# Designing a minibinder against a ketosteroid isomerase-related protein

How can a pair of helices grip a surface that mixes oily and charged groups? Our target, a ketosteroid isomerase-related protein from Bacteroidota, poses this problem. Its site spreads across strands and neighbouring helices, with aromatic rings and methionines near arginines and carboxylates. A binder must cover the former without burying the latter unpartnered.

Target sequence: MSTPSQLLQDYLRFVSEGKAQQAFELFAEDGAIELPYLNSIGAPHRWAGKETLQAFFKGFPASFPNFHFKDIVIHIETDTQAFGEYHAEATRNGQPYQQHYMGRLVAENGKIKLLREALDMSQVINTAPKAK

Starting binder, 67 residues: MRLSPEERALLRYAIRTYKAGLREQLRDAGAPPEEARALERRIMDRFVRSLERYWRATEPLAPLWEE

Every structure and binding outcome here is computed, not measured. Each variant is built on, and compared with, the best design so far, called the incumbent. Swaps always refer to binder residues.

## Y13->E, E24->K and L51->Q

In helix 1, Y13 hydrogen-bonds to target S40 and lies against M121 and I125, while E24 pairs with target R116. L51, in helix 2, grazes target D120 and S122. Swap in glutamate, lysine and glutamine, respectively, and the predicted binder ends up far weaker.

Q51 gains a hydrogen bond to target D120, but E13 holds no steady contact and K24 puts positive charge beside target R116. Lost nonpolar cover and repulsion probably both contribute.

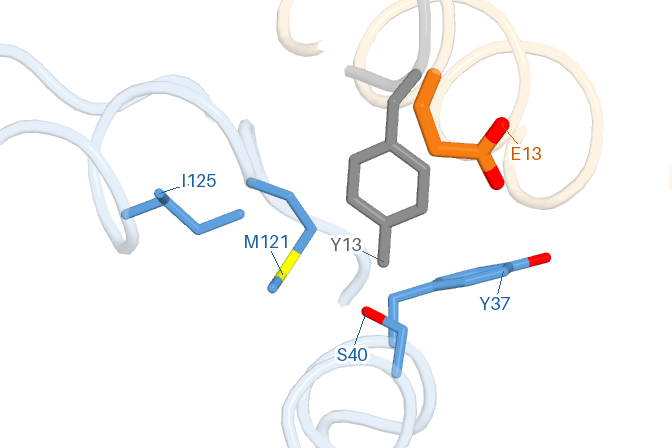
Y13->E near target Y37, S40, M121 and I125, with the old side chain gray, the new one orange and target residues blue. In every panel, a dashed line is a polar contact in that particular model; the text counts only contacts that most of the models share.

## Y13->L, L26->F and I43->K

Besides the Y13 ring, this variant changes L26, which touches target F83, and helix 2's I43, which touches target H75, F83 and E85. With these swaps present, predicted binding appears greatly diminished.

The complex cannot be modelled reliably, so there are no new contacts to read. Crowding and added charge around target F83 are possible causes.

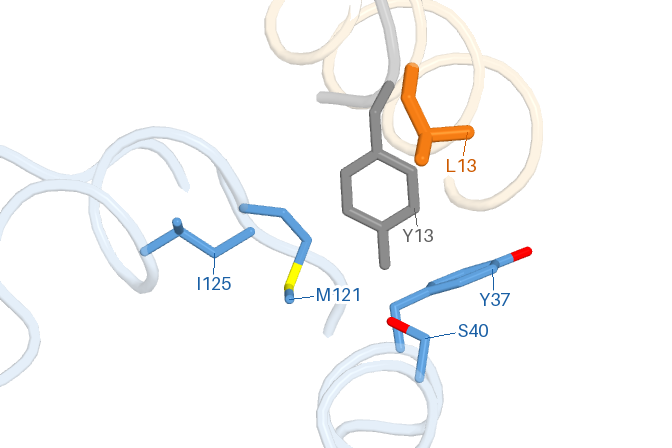
Y13->L laid onto the incumbent's pose, near target S40, M121 and I125.

## G21->A and A29->I

Both small helix 1 residues only brush the target, G21 at Y37, M102 and A118, and A29 at I76, T78, Q81, F83 and R104. Given alanine and isoleucine, the binder is expected to bind better.

A21 now rests on target Y37 and M102, and I29 on target I76, Q81, A82 and F83. Binder Y18 gains a hydrogen bond to target E85, while binder D28 loses its backbone bond to target Q81. Filling loose space with nonpolar carbon is the likely benefit. This variant becomes the incumbent.

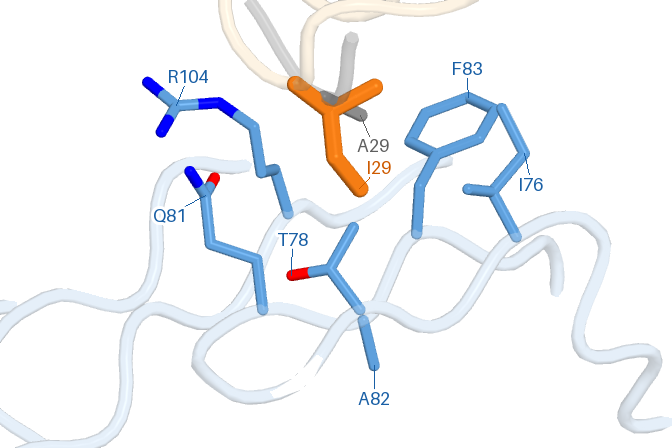
A29->I near target I76, Q81, A82 and F83.

## A21->G and Q25->E

A21 contacts target Y37 and M102. Q25, one turn along, lies against target F83, R104 and R116, hydrogen-bonding to R104 and the R116 backbone. Against the target, this form is predicted to perform on a par with the incumbent.

G21 loosens its contacts, while E25 forms salt bridges with both arginines. Binder D28 takes over from E24 in pairing with target R116, and binder Y18 loses its bond to target E85. Gains and losses may cancel, and the incumbent stays.

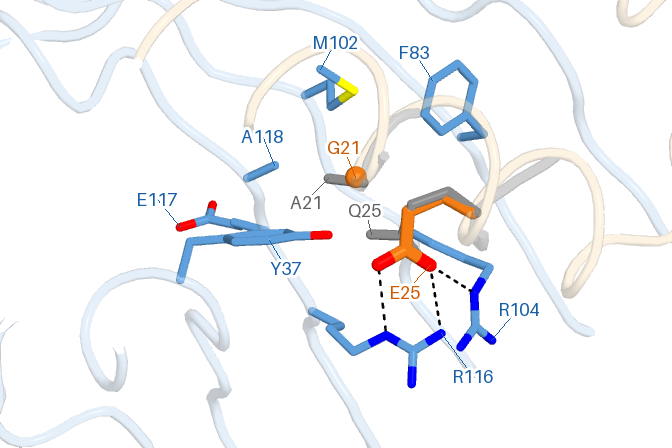
Q25->E and A21->G near target Y37, F83, M102, R104 and R116.

## A14->W, F47->N and S50->Q

A14 sits against target S122. In helix 2, F47 covers target H100 and D120, and S50 hydrogen-bonds to that histidine. Make these swaps and the modelled binder ends up much weaker.

W14 reaches target S40 and M121, but binder Y13 loses target I125. N47 hydrogen-bonds to target E85 and H100, while Q50 makes only glancing contact. The tryptophan may displace its neighbour, and the new polar bonds may not repay the lost ring.

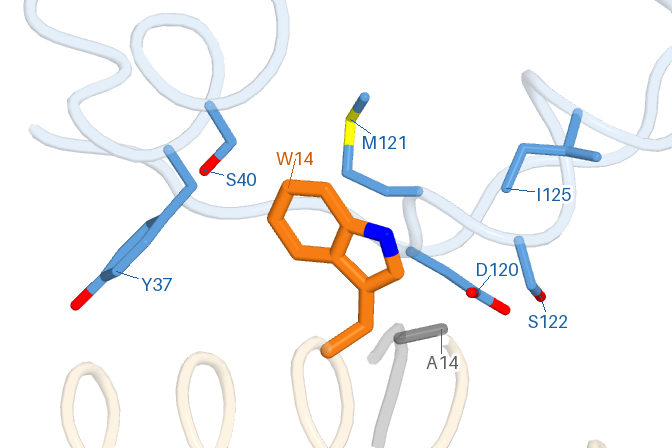
A14->W near target S40, M121, S122 and I125.

## L22->E, Q25->N and D28->Q

Along helix 1, L22 touches target F83 and M102, Q25 reaches target R104 and R116, and D28 pairs with R104. In the presence of these swaps, computed binding appears sharply diminished.

No trustworthy pose emerges. Plausibly, a carboxylate is costly on the oily patch, while shortening Q25 and neutralising D28 weaken the hold on the arginines.

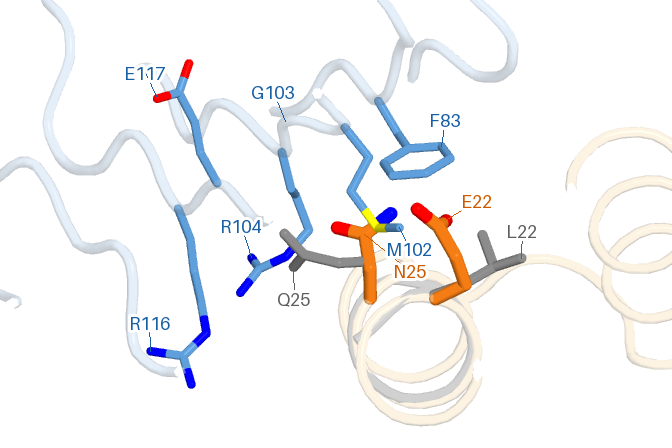
Q25->N and L22->E laid onto the incumbent's pose, near target F83, M102, R104 and R116.

## Y18->W and Q25->W

Y18 lies across target H100, M102 and L119 and hydrogen-bonds to E85, while Q25 bonds to target R104 and R116. If given tryptophan at both positions, the binder is predicted to bind worse.

Both rings find contacts, W18 adding target Y101 and W25 spreading over target F83, M102 and R116 to A118. Yet the old side chains' hydrogen bonds vanish, as does binder E24's salt bridge. Extra bulk seems a poor substitute for polar pairing.

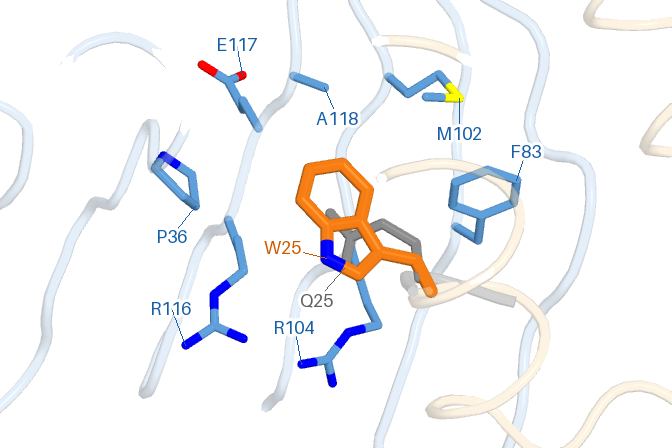
Q25->W near target F83, M102, R104, R116 and A118.

## L10->F, D28->S and F47->D

L10 touches target S122 and I125, D28 pairs with target R104, and F47 covers target H100 and D120. This form is predicted to perform far worse than the incumbent.

Its placement on the target is uncertain. We can only infer that D47 would face the like charge of target D120, and that S28 gives up a salt bridge.

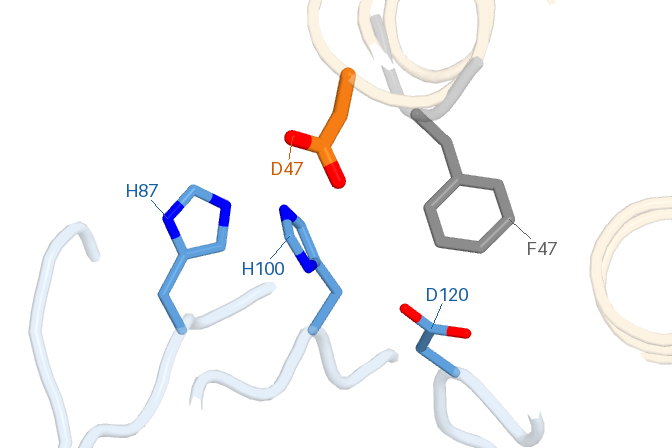
F47->D laid onto the incumbent's pose, near target H87, H100 and D120.

## Q25->E, Y54->K and L64->W

Q25 hydrogen-bonds at the target's arginines, Y54 in helix 2 leans on target Q98 and Q123, and L64, in a loop, has no steady target contact. Swap in all three and the binder ends up stronger in the prediction.

E25 forms salt bridges with target R104 and R116. K54 pairs with target D120 and hydrogen-bonds to the Q98 backbone, while W64 stays off the interface. Binder Y18 gains a bond to target Y101's backbone, and binder D28 replaces E24 at target R116, though binder S50 loses its hydrogen bond.

Better charge matching is the likely reason, but no single swap can be credited. This variant becomes the incumbent.

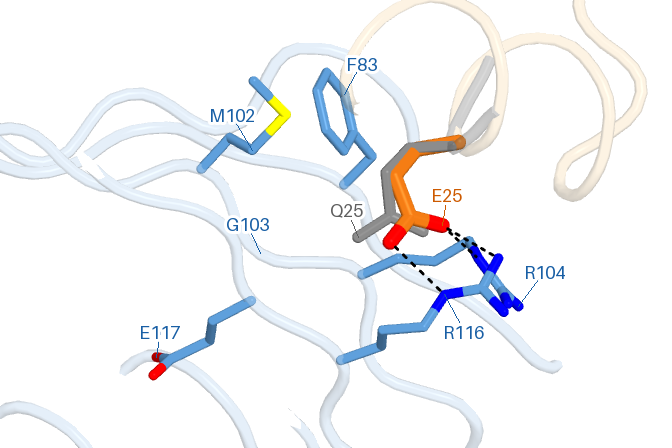
Q25->E near target F83, R104 and R116.

## I29->F, E35->F and L39->K

I29 nestles against target I76, Q81, A82 and F83. In helix 2, E35 skims target H75 and I76, and L39 rests on them. With these swaps, predicted binding appears severely diminished.

The model settles on no dependable arrangement. Two added rings may overfill this corner, and lysine may suit target I76 poorly.

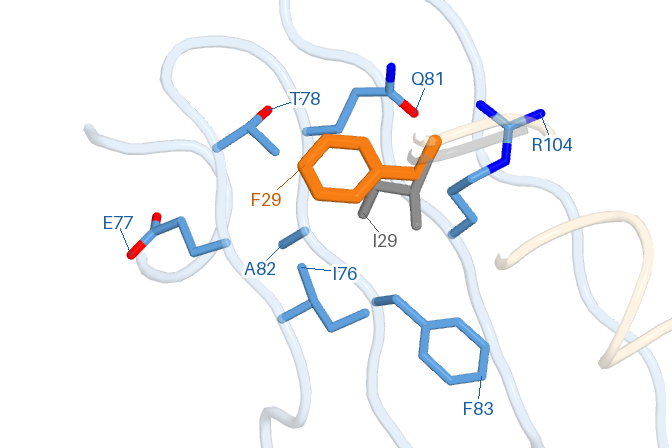
I29->F laid onto the incumbent's pose, near target I76, Q81, A82 and F83.

## Y13->F, A14->S and Y18->F

Y13 hydrogen-bonds to target S40, Y18 bonds to target E85 and the Y101 backbone, and A14 touches target S122. Given these swaps, the binder is expected to bind about as well as before.

Both phenylalanines keep their ring contacts without the hydrogen bonds. S14 bonds to target D120 and the backbone of M121 and S122. The rings may matter more than their hydroxyls, or serine may compensate. The incumbent stays.

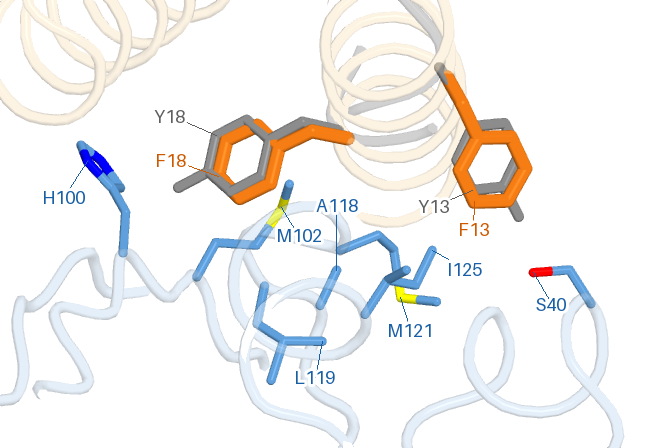
Y18->F and Y13->F near target S40, H100, M102, L119, M121 and I125.

## Y18->F, A21->G and P32->S

Y18 spans target H100 to M102 and L119, A21 meets target Y37 and M102, and the loop residue P32 has no steady target contact. This form is predicted to perform level with the incumbent.

F18 keeps the ring contacts, G21 makes only light ones, and S32 stays clear. With no S14 present, this is further evidence that Y18's hydroxyl is dispensable. A21's methyl also seems optional. The incumbent is kept.

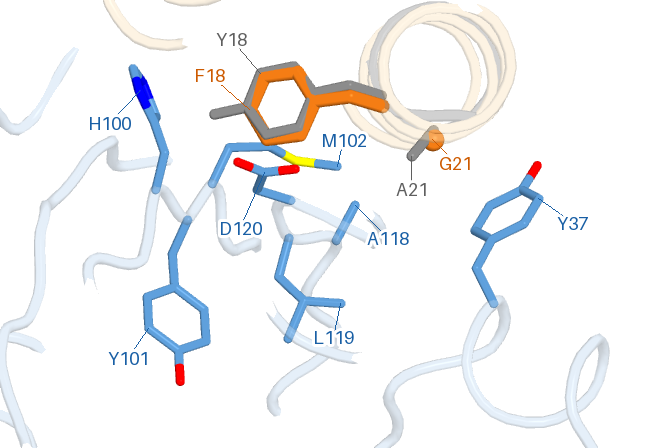
Y18->F and A21->G near target Y37, H100, M102 and L119.

## A21->M and F47->R

A21 sits by target Y37 and M102, and F47 by target H100 and D120. Swap in methionine and arginine and the modelled binder ends up weaker.

M21 reaches target P36, Y37, R116 and A118 but leaves M102. R47 bonds to target H100 and pairs with D120, while binder K54 loses that salt bridge and binder Y18 loses contact with the histidine. The new bridge apparently just displaces an existing one.

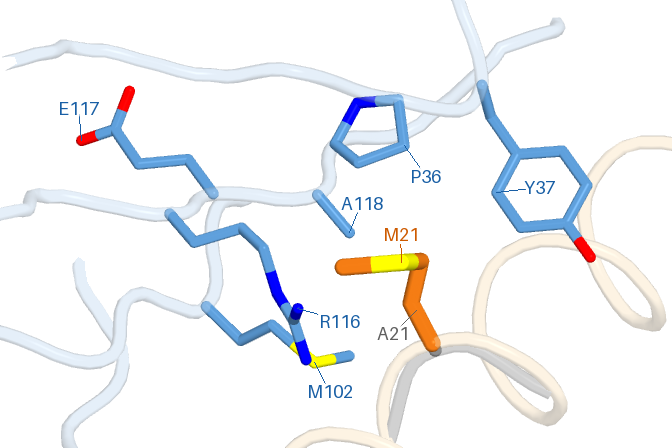
A21->M near target P36, Y37, M102, R116 and A118.

## Y13->F, E24->R and I29->M

Y13 bonds to target S40, E24 now only grazes target Y37 and R116, and I29 fills the corner by target I76 and F83. In the presence of these swaps, computed binding appears diminished.

F13 retains target M121 and I125, and M29 keeps isoleucine's partners and adds target R104. Binder Y18 loses target Y101. R24 lies close to target R116, as K24 did, making repulsion a reasonable suspect.

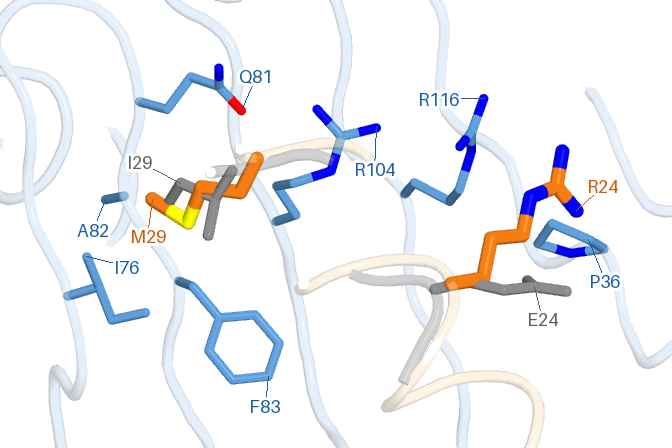
I29->M and E24->R near target I76, Q81, F83, R104 and R116.

## Y18->M and E25->W

Y18 spreads its ring over the target's strands, and E25 pairs with target R104 and R116. If given methionine and tryptophan, the binder will likely bind worse, the prediction indicates.

M18 keeps only target M102 and L119. W25 makes broad contact and bonds to target R116's backbone, but E25's salt bridges disappear, as does binder D28's bridge to that arginine. Reduced coverage and lost charge pairing could each explain the decline.

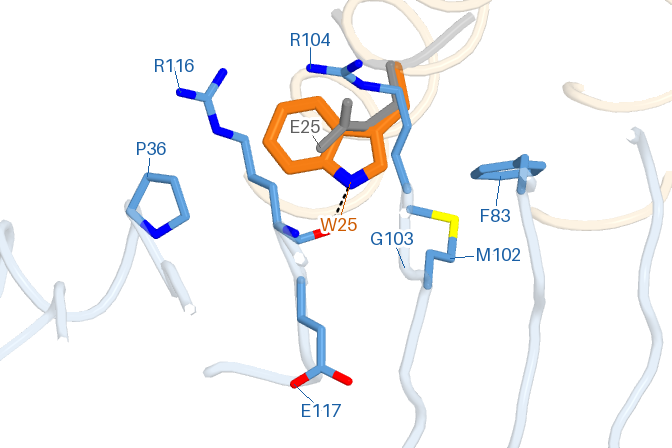
E25->W near target P36, F83, R104 and R116.

## L22->E, E24->N and E35->P

L22 rests on target F83 and M102. E24 lightly touches target Y37 and R116, and E35 target H75 and I76. This form is predicted to perform far worse than the incumbent.

No credible pose is found. As with the earlier L22->E variant, charge on an oily patch may be responsible, and proline could also distort helix 2.

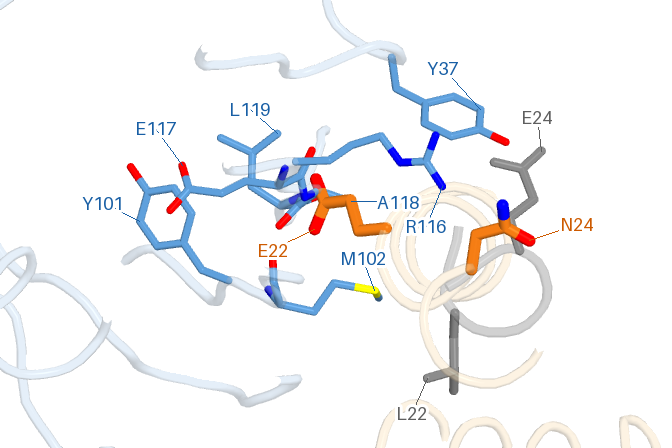
L22->E and E24->N laid onto the incumbent's pose, near target Y37, M102, R116 and A118.

## What this target wants from a binder

The best design carries G21->A, Q25->E, A29->I, Y54->K and L64->W. It is predicted to bind better than the start, with a confidently modelled interface.

Final binder: MRLSPEERALLRYAIRTYKAALREELRDIGAPPEEARALERRIMDRFVRSLERKWRATEPLAPWWEE

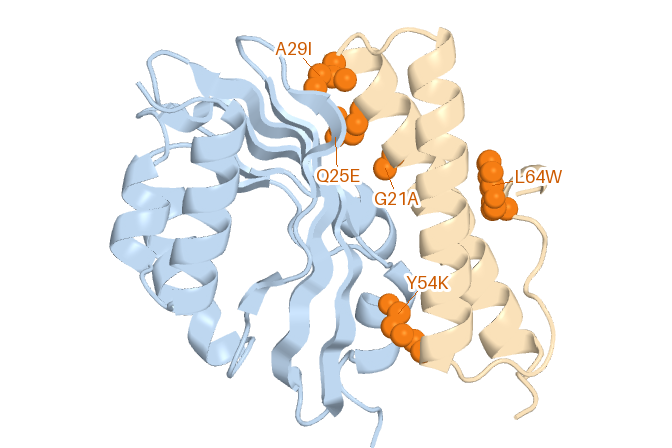
The final complex, with the target pale blue, the binder pale orange and side chains that differ from the start as orange spheres.

The predictions favor a nonpolar face on helix 1. Binder positions 13 and 18 suit tyrosine or phenylalanine, over target M121 and I125 and over target H100, M102 and L119, respectively. Binder L22, L26 and I29 surround target F83, and positions 14 and 21 suit small residues. Helix 2 adds L39 and I43 near target H75, and F47 over target H100.

Around this core, the predictions favor complementary charges: binder E25 and D28 facing target R104 and R116, and binder K54 facing target D120. They disfavor positive charge at binder position 24, tryptophan at 14 or 25, and polar or charged replacements for the binder's nonpolar core. Since every variant combines swaps, these preferences remain inferences about individual positions.